# Fitting an antibody Fv to a Pseudomonas antitoxin domain

This site on the Pseudomonas antitoxin Xre/MbcA/ParS toxin-binding domain-containing protein posed a mixed chemical problem. Its helices and loops presented greasy side chains alongside basic residues and exposed backbone. A binder had to cover the nonpolar surface without leaving polar groups stripped of water and short of partners.

Target sequence: MQDSRALVLCFRVPFGCWSTDYRRYLLSREQILGFAKRVLGTRMLAESWLIRPAPALGGREPCSLISTHSGRALVENLLMRIEYGVYT

Starting Fv: VH: QVQLVQSGAEVKKPGSSVKVSCKASGGLFSDSIIHWVRQAPGQGLEWMGIIYILFGSAYYNQRFKGRVTITADESTSTAYMELSSLRSEDTAVYYCARQLHRDTSLLGMAVWGQGTLVTVSS VL: DIVMTQTPLSLSVTPGQPASISCRSSQSVVDKDDDNALHWYLQKPGQSPQLLIYEVSNRFSGVPDRFSGSGSGTDFTLKISRVEAEDVGVYYCMQHVQPPLTFGQGTKLEIK

All structures and outcomes here came from a structural model, so they are plausible predictions that no experiment has checked. Numbering is sequential along each chain, and binder residues carry VH or VL. Each mutant was made from, and compared with, the best design so far, the incumbent.

## 1. VH F55L

VH F55L, in CDR-H2, came out ahead in the prediction and became the incumbent. The phenylalanine had lain against target W49, A54, L57, L78, L79 and I82. Leucine kept target W49, L78 and I82, reached L40 and made a backbone-to-backbone hydrogen bond with A56. The smaller, more flexible side chain probably fitted this hydrophobic patch better, although hydrogen bonds from VH A58 to target R52 and VH H101 to target V39 were lost.

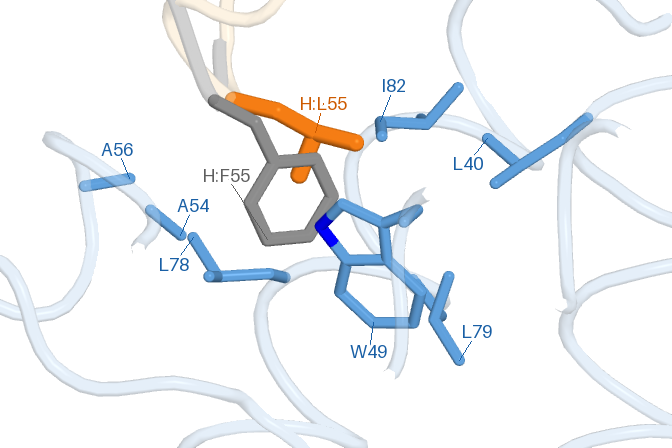
VH F55L, with the old side chain gray, the new one orange and target residues, including L40, W49, L78 and I82, blue. Only one of the repeated predictions is pictured each time, with dashes for its possible hydrogen bonds; only those that persist from model to model count as bonds in the text.

## 2. VH D103S

In CDR-H3, VH D103S brought a large predicted loss. The aspartate's backbone had hydrogen-bonded to target Y87, which serine only grazed. Since a backbone bond requires no particular side chain, the contacts left the size of the penalty unexplained.

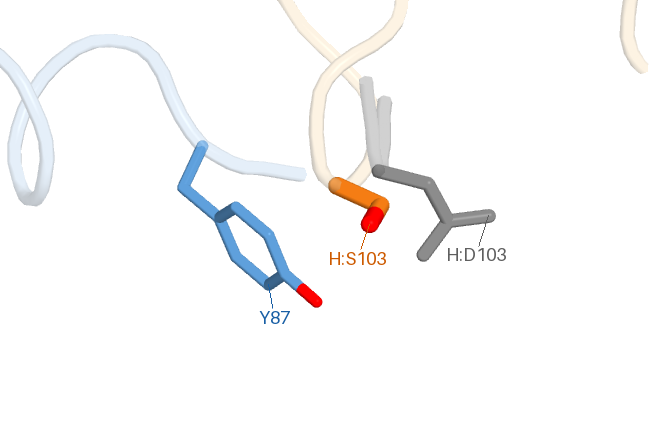
VH D103S beside target Y87.

## 3. VH H101L

VH H101L was predicted to be severely damaging. This CDR-H3 histidine had rested on target V86 and paired its backbone with those of target V86 and T88. Leucine could not be placed reliably, so a role for the polar ring in holding that pairing remained an inference.

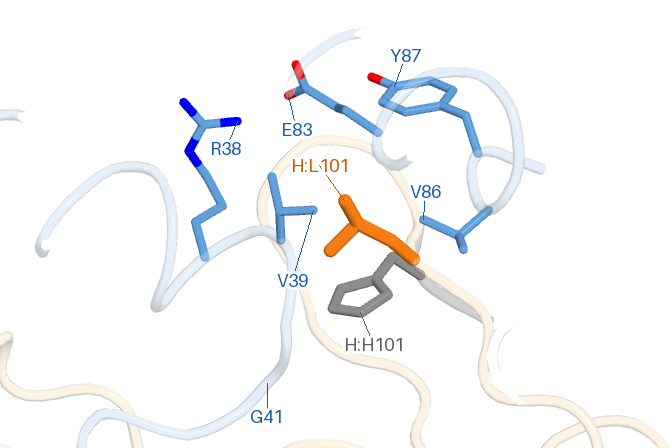
VH H101L near target R38, V39, V86 and Y87.

## 4. VH A58Y

The modelled interaction got much weaker with VH A58Y in CDR-H2. Alanine had only brushed target R52, and the tyrosine's backbone gained a hydrogen bond to it. However, VH Y59 lost its packing and hydrogen bond with target W49, and VH D31 its packing against target R81, suggesting that the added bulk disturbed the surrounding fit.

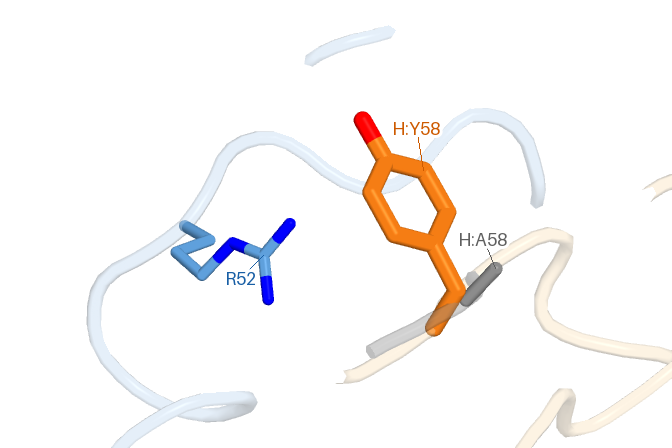
VH A58Y beside target R52.

## 5. VH S57E

VH S57E, also in CDR-H2, fell far behind in the prediction. Serine had made glancing contact with target W49 and P55, and the model gave no trustworthy position for glutamate. A longer, charged side chain may have been hard to accommodate beside those nonpolar rings.

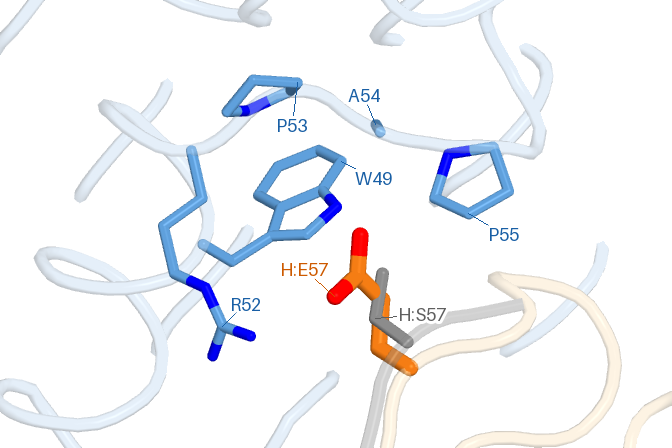
VH S57E near target W49, R52 and P55.

## 6. VH D103G

VH D103G gave a predicted gain and was carried forward. Like serine, glycine gave up the backbone hydrogen bond to target Y87 and scarcely met that residue, while VH Y59 lost its bond to the backbone of target W49. The contacts therefore did not explain the gain. Perhaps glycine allowed CDR-H3 a conformation that was strained with either aspartate or serine.

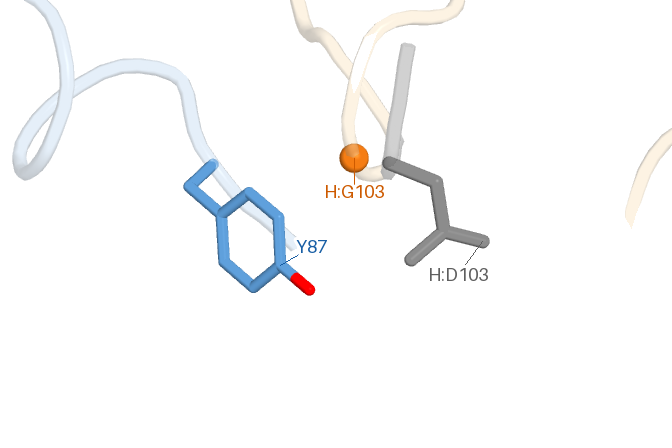
VH D103G beside target Y87.

## 7. VH Y59I

VH Y59I was predicted to destabilize the complex greatly. The CDR-H2 tyrosine had spread across target L45, S48 and W49, whereas the placement of isoleucine was uncertain. A short, branched side chain probably could not replace the broad face of the ring.

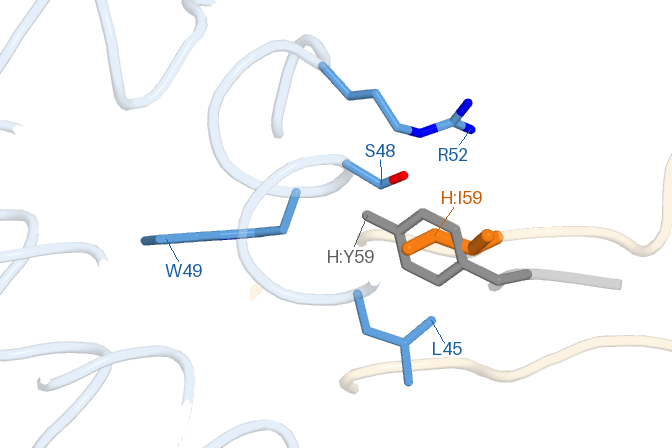
VH Y59I with target L45, S48, W49 and R52.

## 8. VH Q99E

A large predicted loss followed VH Q99E in CDR-H3. Glutamine had hydrogen-bonded to the backbone of target L40, and glutamate yielded no dependable geometry. If the amide was donating to a carbonyl, a carboxylate of nearly the same shape would have had no hydrogen to offer.

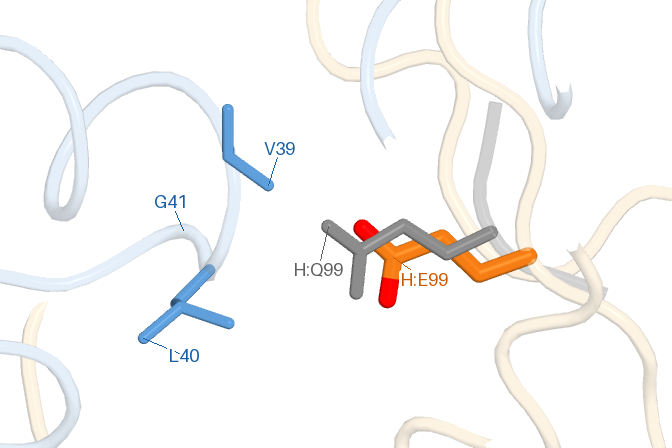
VH Q99E near target V39, L40 and G41.

## 9. VH R102Y

VH R102Y came out behind in the prediction. The CDR-H3 arginine had skimmed target Y87 and T88, and tyrosine skimmed only the latter. VH Y59 regained its bond to the backbone of target W49, but VL D35 lost a salt bridge with target K37. With so little direct contact, the cost may have been indirect.

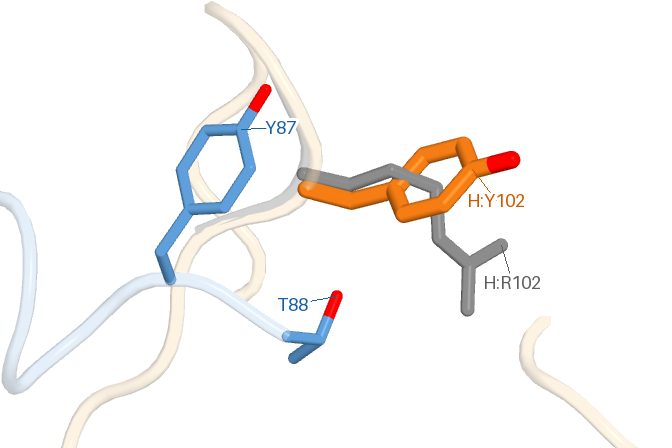
VH R102Y beside target Y87 and T88.

## 10. VH Y52F

Removing a CDR-H2 hydroxyl with VH Y52F made the modelled interaction far weaker. Phenylalanine still lay against target L40 and also reached L45, but it could not make tyrosine's hydrogen bond to the L40 backbone. The salt bridge from VL D35 to target K37 went too. Extra nonpolar contact apparently did not repay the polar losses.

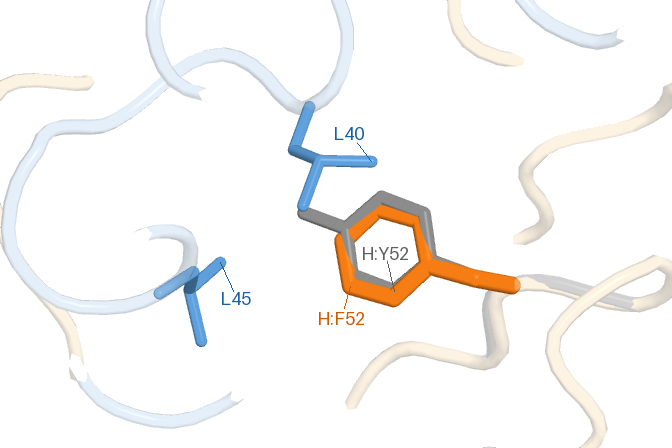
VH Y52F with target L40 and L45.

## 11. VL Q98K

VL Q98K, in CDR-L3, was predicted to be highly damaging. Lysine leaned on target M44 as glutamine had, and VL P99 added contact with target T42, so the contacts offered no explanation. One possibility was that a positive charge was unwelcome near target K37 and R43.

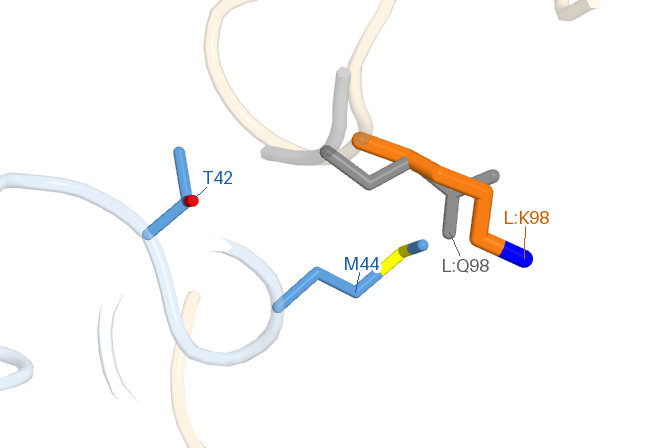
VL Q98K near target T42 and M44.

## 12. VL D31W

With VL D31W in CDR-L1, the modelled interaction got weaker. Aspartate had formed a salt bridge with target K37, whereas tryptophan merely brushed target R43. VL D33 and VL D35 also lost their bridges to target K37, though VH Y59 recovered its bond to target W49. The bulky ring seemed to disrupt a whole acidic cluster.

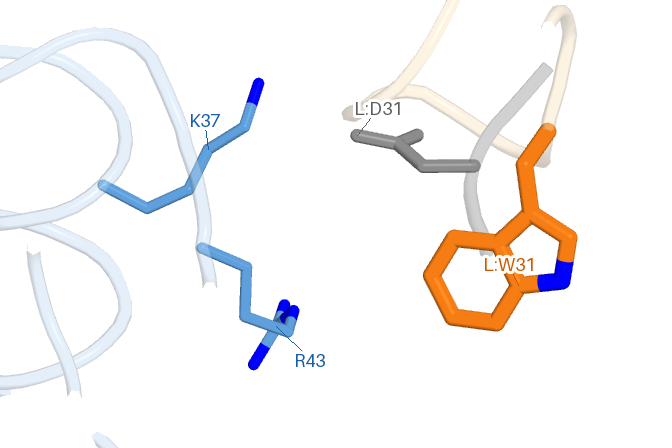
VL D31W with target K37 and R43.

## 13. VH D31W

VH D31W, in CDR-H1, was predicted to be advantageous, and this mutant became the incumbent. Aspartate had rested against target R81, by then without the salt bridge of the starting design. Tryptophan covered both target R81 and Y84, and VH L28 gained contact with target G85. The broad indole probably suited the surface offered by arginine and tyrosine together.

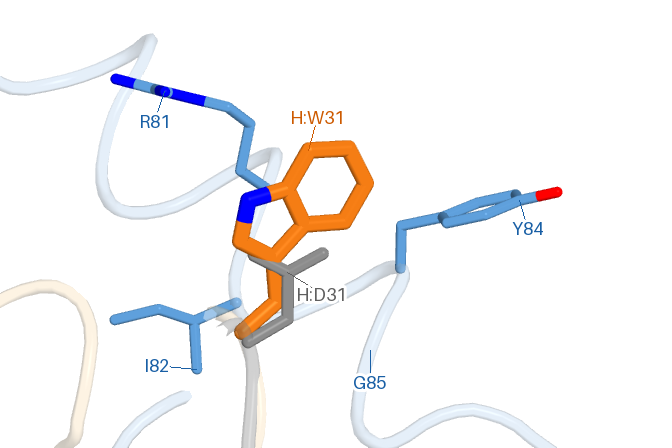
VH D31W with target R81, I82, Y84 and G85.

## 14. VH Y59L

The prediction put VH Y59L far behind the incumbent. Tyrosine had packed against target L45, but leucine hardly reached target L45, S48 or R52. Target L40 also lost its hydrogen bond from VH Y52 and its contact with VH L55. A new bond from the VL V97 backbone to target T42 did not compensate, suggesting that the ring helped seat CDR-H2.

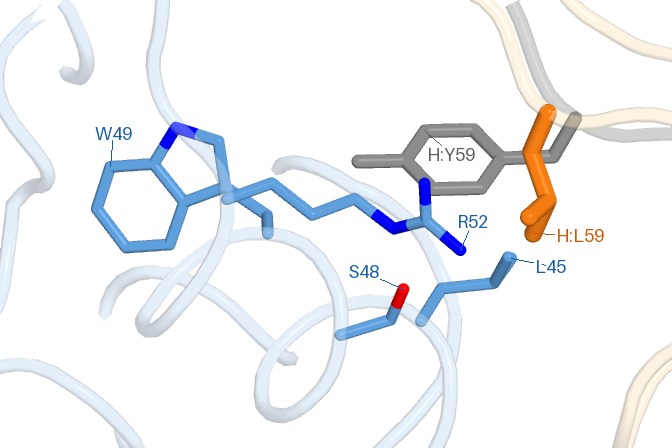
VH Y59L with target L45, S48, W49 and R52.

## 15. VH Q99E

Repeated on the newer incumbent, VH Q99E was again predicted to destabilize the complex severely. Glutamine's bond to the backbone of target L40 gave way to faint contacts with target L40, G41 and V86, consistent with the need for a donor. VH Y59 gained contact with target W49, but VH L55 slipped off target L40 and VL D33 lost a salt bridge with target R43.

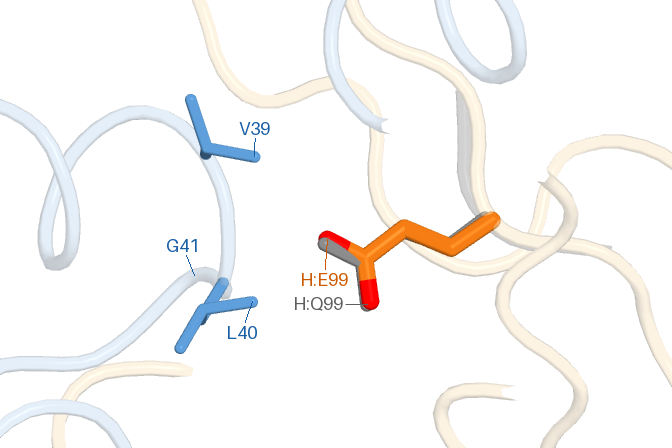
VH Q99E beside target V39, L40 and G41.

## 16. VH Y59K

VH Y59K produced a large predicted loss. Where tyrosine had covered target L45, lysine could not be positioned with confidence. Together with isoleucine and leucine, it suggested that neither a greasy branch nor a long, charged chain could stand in for the phenol ring.

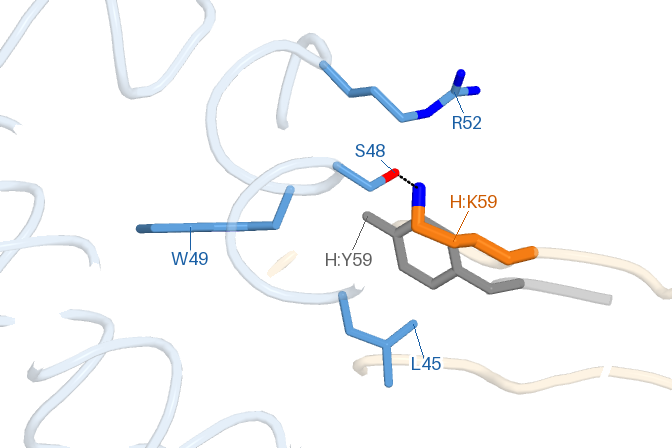
VH Y59K near target L45, S48, W49 and R52.

## 17. VL P99D

The modelled interaction became much weaker with VL P99D in CDR-L3. Aspartate kept proline's contacts with target M44 and L45, while VH L55 lost its contact with target L40. Placing a charge against nonpolar side chains was a likely cost, and the loop may also have missed proline's rigidity.

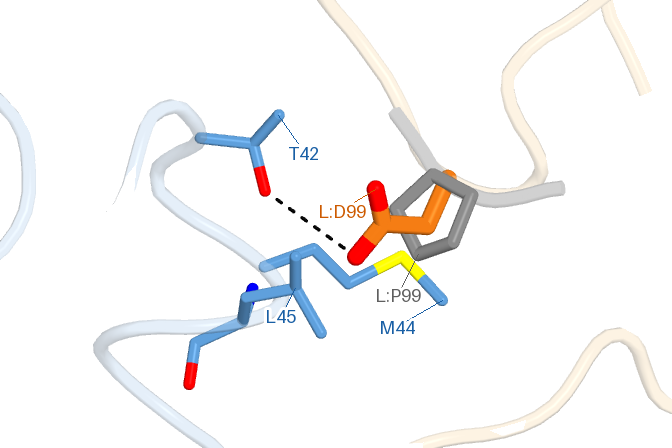
VL P99D with target T42, M44 and L45.

## 18. VH L100H

VH L100H, in CDR-H3, came out behind in the prediction. Leucine had lain against target V86 and T88, and histidine kept only T88. Although VH W31 gained contact with target G85, the polar ring was probably a poorer partner for the valine.

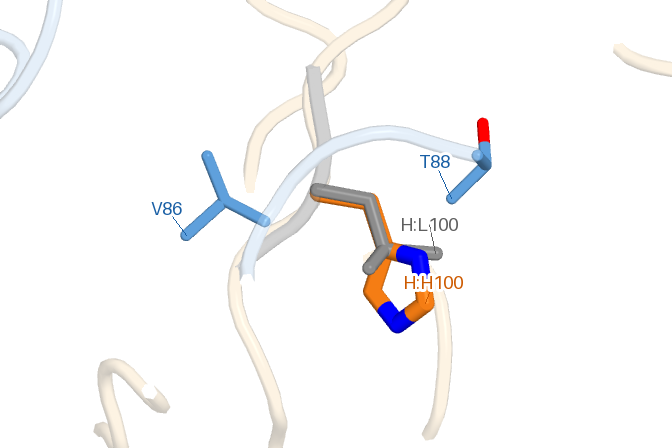
VH L100H beside target V86 and T88.

## The best design and what the target favored

The best design carried VH D31W, VH F55L and VH D103G. It came out far ahead of the start in the prediction, with a confidently modelled interface.

Final Fv: VH: QVQLVQSGAEVKKPGSSVKVSCKASGGLFSWSIIHWVRQAPGQGLEWMGIIYILLGSAYYNQRFKGRVTITADESTSTAYMELSSLRSEDTAVYYCARQLHRGTSLLGMAVWGQGTLVTVSS VL: DIVMTQTPLSLSVTPGQPASISCRSSQSVVDKDDDNALHWYLQKPGQSPQLLIYEVSNRFSGVPDRFSGSGSGTDFTLKISRVEAEDVGVYYCMQHVQPPLTFGQGTKLEIK

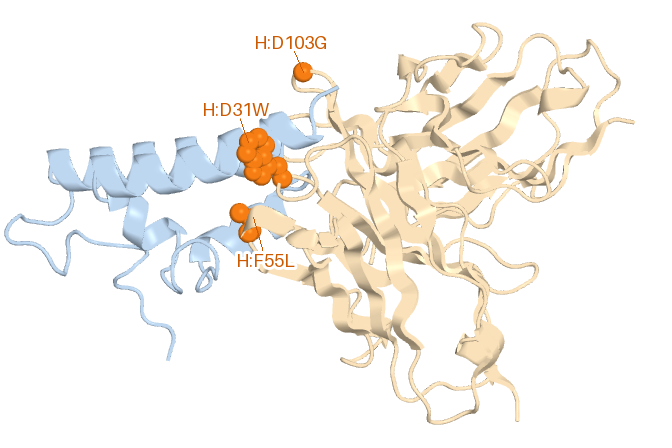
The final complex, with the target pale blue, the binder pale orange and the side chains that differ from the start as orange spheres.

The predictions favored a hydrophobic core supplied mainly by VH. Leucine was preferred to phenylalanine at VH 55, against target L40, W49, L78 and I82, and tryptophan to aspartate at VH 31, over target R81 and Y84. Tyrosine at VH 59, on target L45, outranked every replacement tried, and leucine at VH 100 suited target V86. VH I33, VH I50 and VH L54 added nonpolar contact but were never varied.

Around that core, the predictions favored hydrogen bonds to the target's backbone: VH Y52 and VH Q99 to target L40, and VH H101 to target R38, V86 and T88. They also preferred glycine at VH 103, arginine at VH 102 and the small residues at VH 57 and VH 58, none of which made much direct contact. On the light chain, they favored keeping the aspartates at VL 31, VL 33 and VL 35 opposite target K37 and R43, and the uncharged VL Q98 and VL P99 against target M44.

The mutations to avoid, by these predictions, were those that put charge against nonpolar surface, removed a side-chain partner of the target's backbone, replaced the ring at VH 59, crowded the small CDR-H2 positions or broke up the acidic cluster in CDR-L1.